Mutating a minibinder against a halobacterial output domain

The surface that this binder covered consisted of an exposed β-strand and the short helical segments beside it, with nonpolar side chains between them and charged ones around the rim. It belonged to a halobacterial output domain-containing protein from Halobacteriales. Nothing was measured in a laboratory: all structures and outcomes were computed predictions.

Target sequence: MNGELVVEYDEEFDRHVVEFDADDDRSTSEVVVYAVSEVSGEEPTTLRPLGTVIDPDALDTIFDRCPDDDRGDAHISFEYEGYEVTVFSHGRLTITESRT

Starting binder, 94 residues: SSLFIRLNIPYPKPGGGAPLEVELAARNPATGEVRRLRISMFLRPEGRRRQLRAIERILLSALENFPTSSEEDRRRVRRRKRFVRRVFRRLLAQ

In silico complex, binder last:
């Protein structure tokens, strides 16, 4: 199965970007935890449970079942482990250091 | 104050959807740290109920996990949760 997420750094916007396939077996919440683990260098099991920050089942489903959501800009952003995480519809997320 | 919610949630309208924006911000009174939750999407009639239920769950969960150090903070959280439930009950009754 597809195992590793590719985490890239976008120098123009000073942020990490992850793209994940719509066919990926991992849920959005699983991708978030894994991506933050990669950016932070911490093991996924040592991070705070995502559910102490955001309802993971709701995060997994918020963009489902919207056949015309490809207008491209739907997103949710929240703070997790000192990062601002933004999840876009269609399988993109960005991670920046949280401070403001 | 240390906790606020901003809900810009459209009622259904003929011909399609409308923009939705939701923000919750909370300051931890012990550390001064601010947590922000923001949702931005175009809310269409198809899927509206499912998306509103997900947004409600997200807001209620974030409020439940807000760190509190005083009874005043706990009362504020309870009032905000009741407000969220009341608003979403009306939105979902549409």
């Amino acid at each position: 199965m597809n195992g590793e997420l590719v985490v890239e750094y976008d120098e123009e916007f000073d942020r990490h970007v992850v793209e994940f396939d719509a066919d990926d077996d991992r849920s959005t919440s699983e991708v978030v935890v894994y991506a933050v683990s990669e950016v932070s260098g911490e093991e996924p099991t040592t991070l705070r449970p995502l559910g102490t920050v955001i309802d993971p089942d709701a995060l997994d489903t918020i963009f489902d079942r919207c056949p015309d959501d490809d207008r491209g800009d739907a997103h949710i952003s929240f703070e997790y482990e000192g990062y601002e995480v933004t999840v876009f519809s269609h399988g993109r997320l960005t991670i920046t250091e949280s401070r403001t | 104050s240390s906790l606020f919610i901003r809900l810009n949630i459209p009622y259904p309208k003929p011909g399609g959807g409308a923009p939705l924006e939701v923000e919750l911000a909370a300051r931890n009174p012990a550390t001064g740290e601010v947590r922000r939750l923001r949702i931005s999407m175009f809310l269409r009639p198809e899927g509206r109920r499912r998306q509103l239920r997900a947004i409600e769950r997200i807001l209620l969960s974030a409020l439940e996990n807000f760190p509190t150090s005083s009874e005043e903070d706990r009362r504020r959280v309870r009032r905000r949760k009741r407000f969220v439930r009341r608003v979403f009950r009306r939105l979902l009754a549409q």

The binder's third strand paired with the target's strand through backbone hydrogen bonds, while its first helix lay across target Ile54, Ala58 and Ile62. Each design was made from the baseline, meaning the best design so far, which at first was the starting binder. All mutations were in the binder.

After mutation of leucine 37 to asparagine, arginine 50 to glutamine and alanine 62 to lysine, the predicted affinity was far lower. Leu37 had rested against target Ile76, Arg50 had faced the like charge of target Arg65, and Ala62 had grazed target Val53. The variant could not be placed reliably on the target. Losing a nonpolar contact at position 37 was a plausible cause, though not an isolated one.

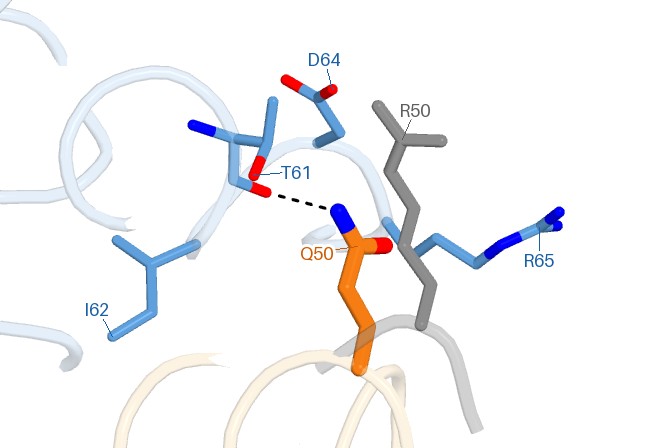
Arginine 50 (gray) to glutamine (orange), with target Thr61, Ile62, Asp64 and Arg65 in blue. Each close-up shows one of several predicted models, with close polar atoms joined by dashes; the text counts only contacts that most of the models share.

Relative to the baseline, a design changing arginine 36 to lysine, leucine 37 to alanine and phenylalanine 42 to tryptophan was predicted to bind far worse. Arg36 had only brushed the target's strand, and loop residue Phe42 had hardly reached target Arg71. No dependable complex emerged to show the new contacts, but alanine may have been too short to replace Leu37 against target Ile76.

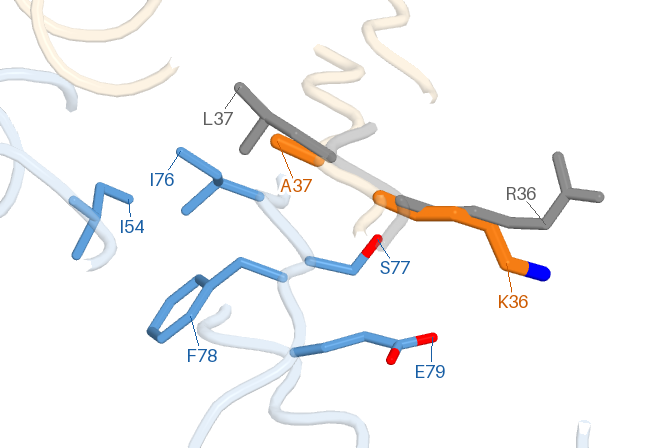
Arginine 36 to lysine and leucine 37 to alanine, near target Ile54, Ile76, Phe78 and Glu79.

The variant with isoleucine 39 to aspartate had a far lower computed affinity than the baseline. Ile39 had reached from the binder's strand to target Ile62 and Ile76, and with aspartate the binding arrangement became uncertain. Burying a carboxylate among hydrocarbon side chains is costly, which probably accounted for the loss.

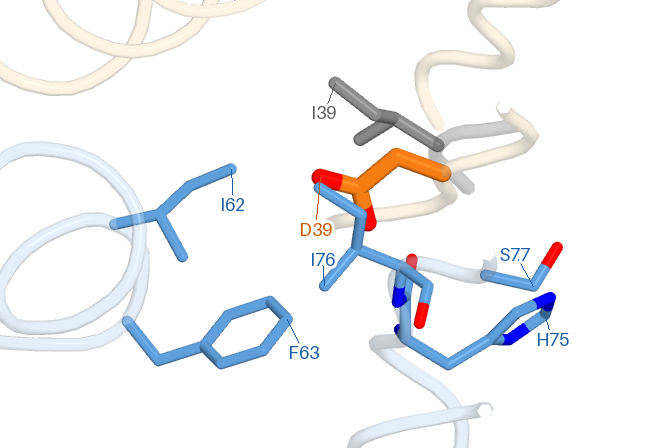
Isoleucine 39 to aspartate, overlaid on the baseline's pose, with target Ile62, Phe63 and Ile76.

Once arginine 38, serine 40 and arginine 44 were all changed to asparagine, the modelled affinity was lower. Asn38 and Asn40 kept the backbone hydrogen bonds to target Ser77 and His75, while loop position 44 shifted from target Asp68 to Pro67. Binder Gln51 lost its hydrogen bond to the backbone of target Ile62, but binder Met41 and Arg50 gained contacts. These mixed changes offered no clear explanation.

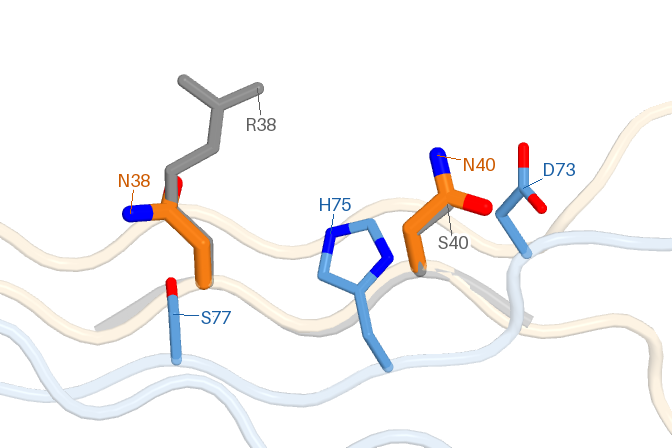
Serine 40 and arginine 38 to asparagine, opposite target Asp73, His75 and Ser77.

Compared with the baseline, the combination of arginine 35 to lysine, leucine 37 to phenylalanine and phenylalanine 42 to leucine was expected to bind far worse. Position 35 left the like charge of target Arg48 for target Glu79. Phe37 touched target Ile54 and Phe78 as well as Ile76, and Leu42 made no lasting contact. The contacts did not explain the loss, and showed that touching more of the target need not improve a design.

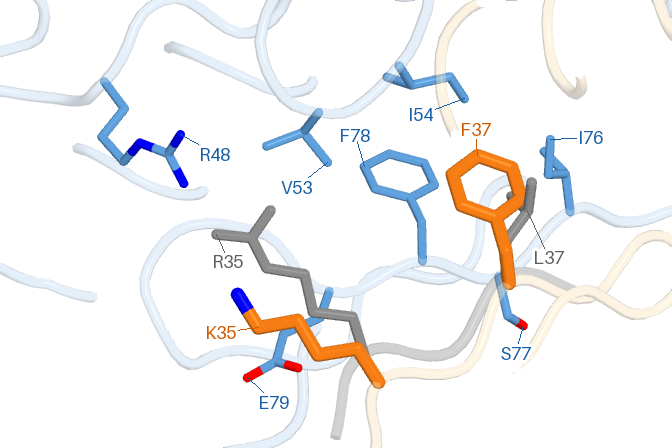
Leucine 37 to phenylalanine and arginine 35 to lysine, with target Arg48, Ile54, Ile76, Phe78 and Glu79.

For the variant with arginine 50 to aspartate, predicted affinity was similar to the baseline's. This helix position no longer held a positive charge near target Arg65, and the aspartate lay against that residue. Binder Arg36 also gained a salt bridge to target Glu79, while binder Ala54 lost contact with target Ala58. Water screens exposed charges, so there may have been little repulsion to relieve. The mutation was not kept.

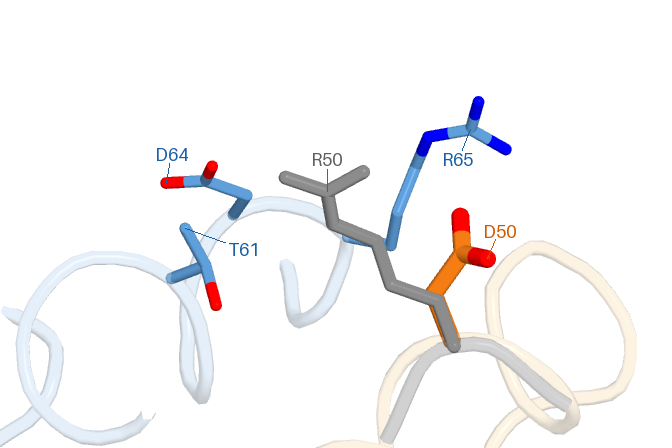
Arginine 50 to aspartate, beside target Thr61, Asp64 and Arg65.

After isoleucine 39 was changed to tyrosine, serine 40 to glutamine and alanine 54 to asparagine, the computed affinity fell sharply. Ile39 and Ala54 had both touched target Ile62, and Ser40 had paired with target His75. The variant had no reliable placement. All three replacements were larger and carried polar groups, so crowding or buried polarity could have been responsible.

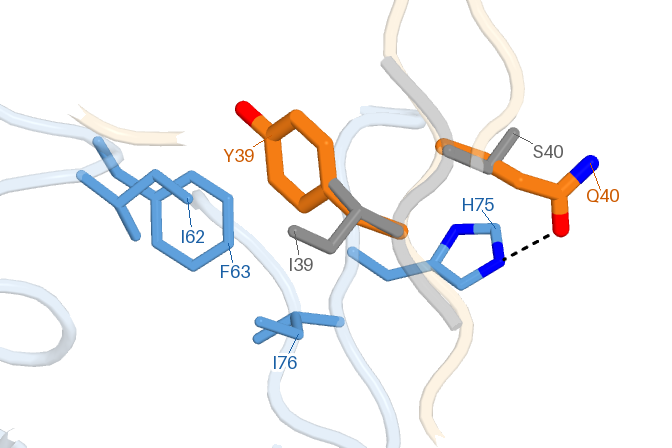
Isoleucine 39 to tyrosine and serine 40 to glutamine, with target Ile62, Phe63, His75 and Ile76.

Against the baseline, a design with arginine 38 to histidine, isoleucine 39 to phenylalanine and serine 40 to aspartate was predicted to bind much more weakly. The original residues had run alongside target His75, Ile76 and Ser77, but the new complex was too uncertain to interpret. Phenylalanine preserved the nonpolar character of position 39, hinting that shape mattered there too, although either neighbouring mutation could have contributed.

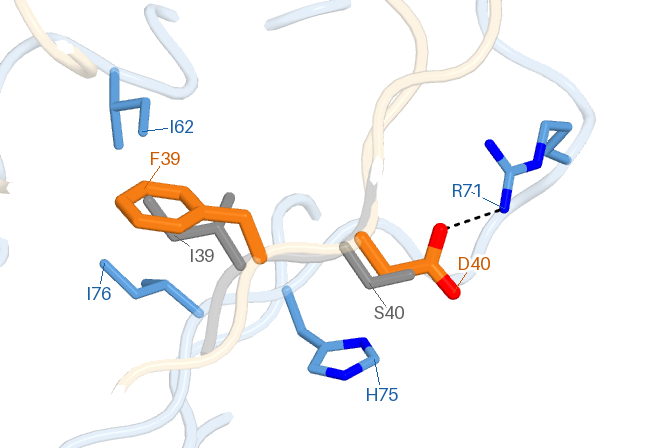
Isoleucine 39 to phenylalanine and serine 40 to aspartate, near target Ile62, Arg71, His75 and Ile76.

The variant carrying arginine 38 to lysine roughly matched the baseline in modelled affinity. Lysine retained both the positive charge and the hydrogen bond to target Ser77, which used backbone atoms common to the two residues. The starting binder remained the baseline.

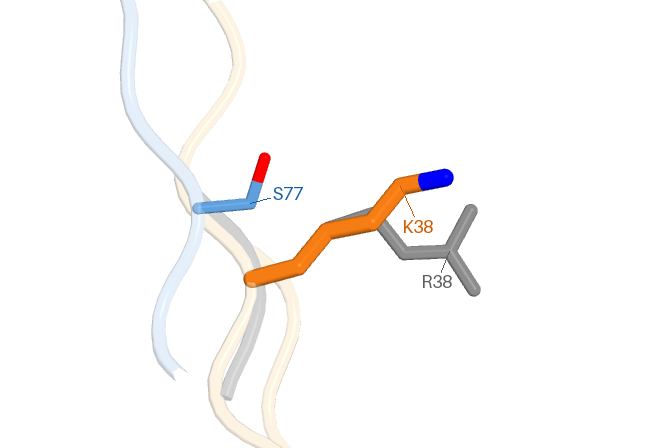
Arginine 38 to lysine, opposite target Ser77.

With serine 61 changed to tyrosine, the predicted affinity was about the same. Ser61 had touched target Asp55 from the helix, whereas tyrosine also reached target Ile54 and hydrogen-bonded to the backbone of target Gly51. However, binder Gln51 and Ile55 lost their contacts with target Ile62, and binder Ala54 parted from target Ala58. Gains and losses may have cancelled, and the tyrosine was not kept.

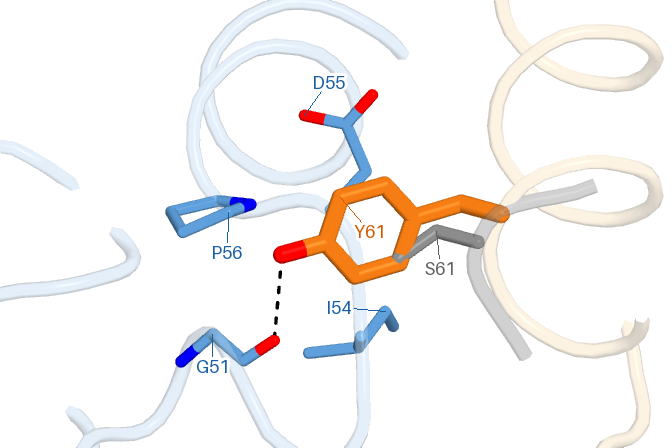
Serine 61 to tyrosine, with target Gly51, Ile54, Asp55 and Pro56.

Relative to the baseline, the design with alanine 54 to leucine was predicted to bind better. Alanine had touched target Ala58 and Ile62, while leucine rested on Ala58 alone, and binder Ile39 and Ile55 also lost contact with target Ile62. The contacts therefore did not account for the gain, though a larger aliphatic side chain may have shielded the target's helix from water more fully. This design became the baseline.

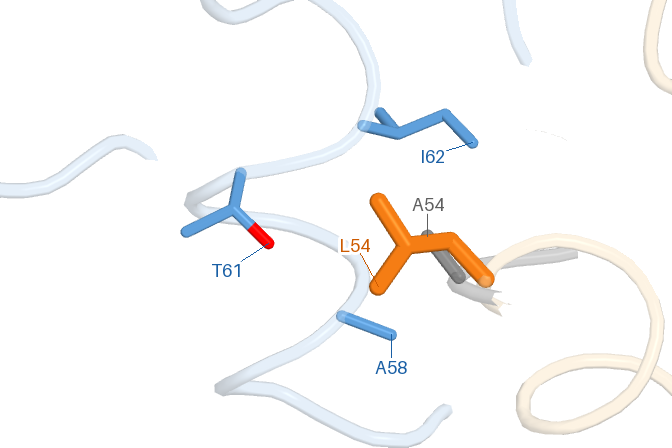
Alanine 54 to leucine, facing target Ala58, Thr61 and Ile62.

The variant taking leucine 54 to phenylalanine had a lower computed affinity than the new baseline. The ring reached beyond target Ala58 to Thr61 and Ile62, but binder Arg50 lost a hydrogen bond to the backbone of target Thr61. A rigid aromatic group perhaps fitted here only at its neighbour's expense. Leu54 stayed.

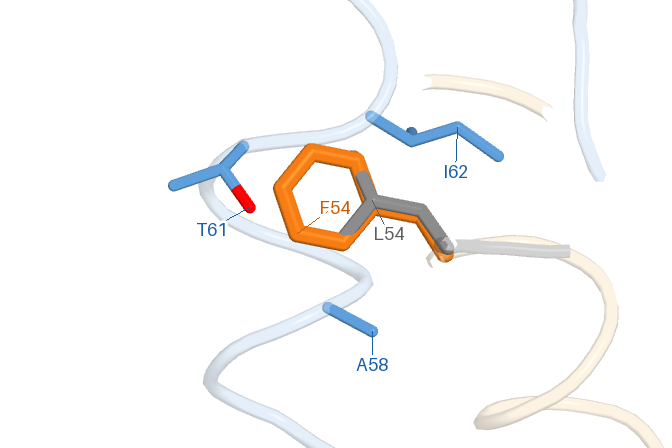
Leucine 54 to phenylalanine, facing target Ala58, Thr61 and Ile62.

After the helix mutations leucine 54 to valine, arginine 57 to tyrosine and isoleucine 58 to threonine, the expected affinity was lower. Val54 touched target Ile62 instead of Ala58, and Tyr57 replaced a salt bridge to target Asp55 with a hydrogen bond. Thr58 still met target Ala58 but no longer reached target Ile54 or Ile76. Weaker charge pairing and reduced nonpolar packing were both plausible causes.

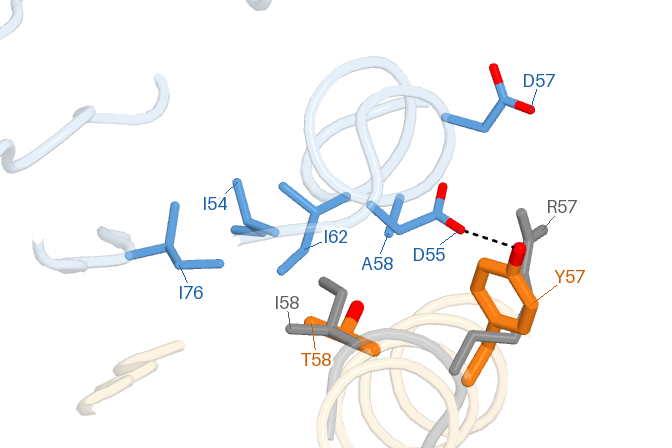
Isoleucine 58 to threonine and arginine 57 to tyrosine, with target Ile54, Asp55, Asp57, Ala58 and Ile76.

Compared with the baseline, the design with serine 61 to valine was predicted to bind about equally well. Serine had only skimmed target Ile54 and Asp55, and valine settled against both. As with tyrosine, extra contact here seemed to be worth little, and serine was retained.

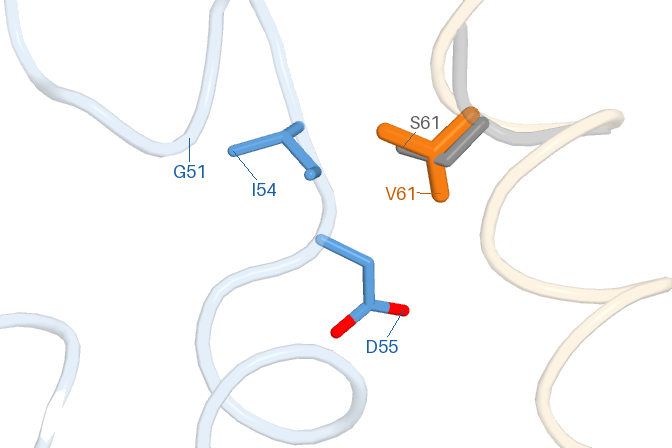
Serine 61 to valine, beside target Gly51, Ile54 and Asp55.

The variant combining arginine 38 to glutamate, phenylalanine 42 to proline and valine 77 to isoleucine had a higher predicted affinity than the baseline. Glu38 kept the backbone bond to target Ser77, although a salt bridge with target Glu84 gave way to a meeting of like charges. Pro42 lay against target Ala74, where Phe42 had lacked a steady partner. Position 77, in the binder's second helix, made no stable target contact before or after.

Elsewhere along the strand, binder Glu33 gained a salt bridge to target Arg48, binder Arg35 bonded to the backbone of target Thr52, and binder Arg36 met target Glu79. Proline may have stiffened the loop and helped seat the strand, but no single mutation could be credited. All three joined Leu54 in the baseline.

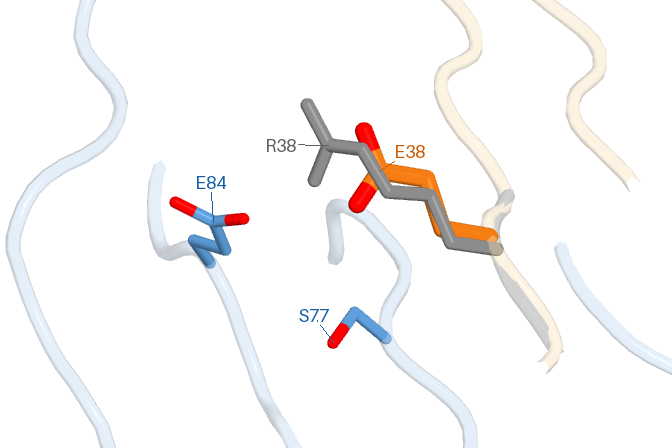
Arginine 38 to glutamate, with target Ser77 and Glu84.

Following mutation of serine 40 to aspartate, methionine 41 to leucine and asparagine 65 to glycine, the modelled affinity was lower. Asp40 still paired with target His75, and Leu41 kept target Ile62 and Phe63 but lost Ala74. Gly65 gave up asparagine's hydrogen bond to the backbone of target Gly51. The newly gained contacts of binder Glu33, Arg35 and Arg36 also disappeared, and these losses apparently outweighed the contacts formed elsewhere.

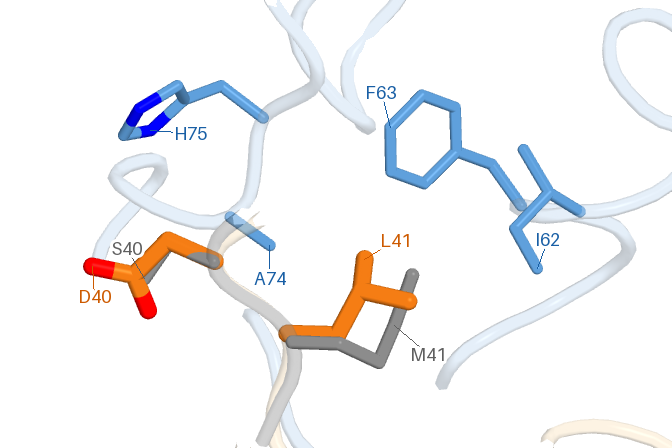
Methionine 41 to leucine and serine 40 to aspartate, near target Ile62, Phe63, Ala74 and His75.

The best design overall thus carried arginine 38 to glutamate, phenylalanine 42 to proline, alanine 54 to leucine and valine 77 to isoleucine. Its interface was modelled with confidence, and it was predicted to bind better than the starting binder.

Final sequence: SSLFIRLNIPYPKPGGGAPLEVELAARNPATGEVRRLEISMPLRPEGRRRQLRLIERILLSALENFPTSSEEDRRRIRRRKRFVRRVFRRLLAQ

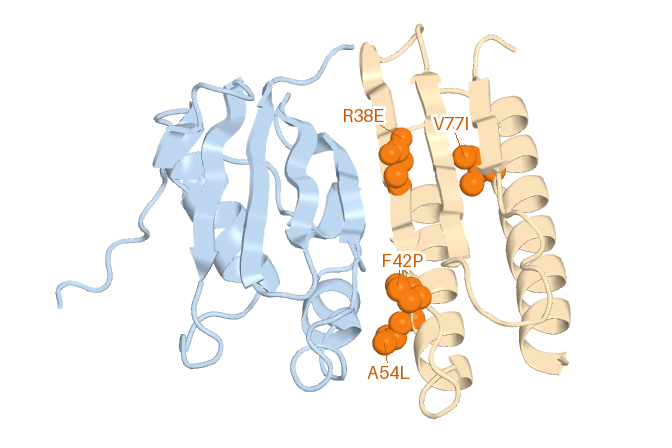
The whole final complex, with the target pale blue, the binder pale orange and the side chains that differ from the start as orange spheres.

Against this target, the predictions favored a binder strand paired through the backbones of positions 36, 38 and 40 with target Glu79, Ser77 and His75. They favored aliphatic or flexible nonpolar side chains, namely binder Leu37, Ile39, Met41 and Ile58, over the patch around target Ile62 and Ile76, with leucine at binder position 54 preferred to alanine or phenylalanine. At the rim, the best design paired Arg57 with target Asp55 and Asp57, bonded Asn65 to target Gly51, and set Pro42 against target Ala74. Binder positions 38 and 50 tolerated either charge, and added bulk at 61 brought no predicted benefit. The clearest thing to avoid was aspartate at 39. Aromatic rings at 37 or 39, small or polar residues at 37 or 58, and replacements for Ser40 were also disfavored, though only in designs that carried other mutations.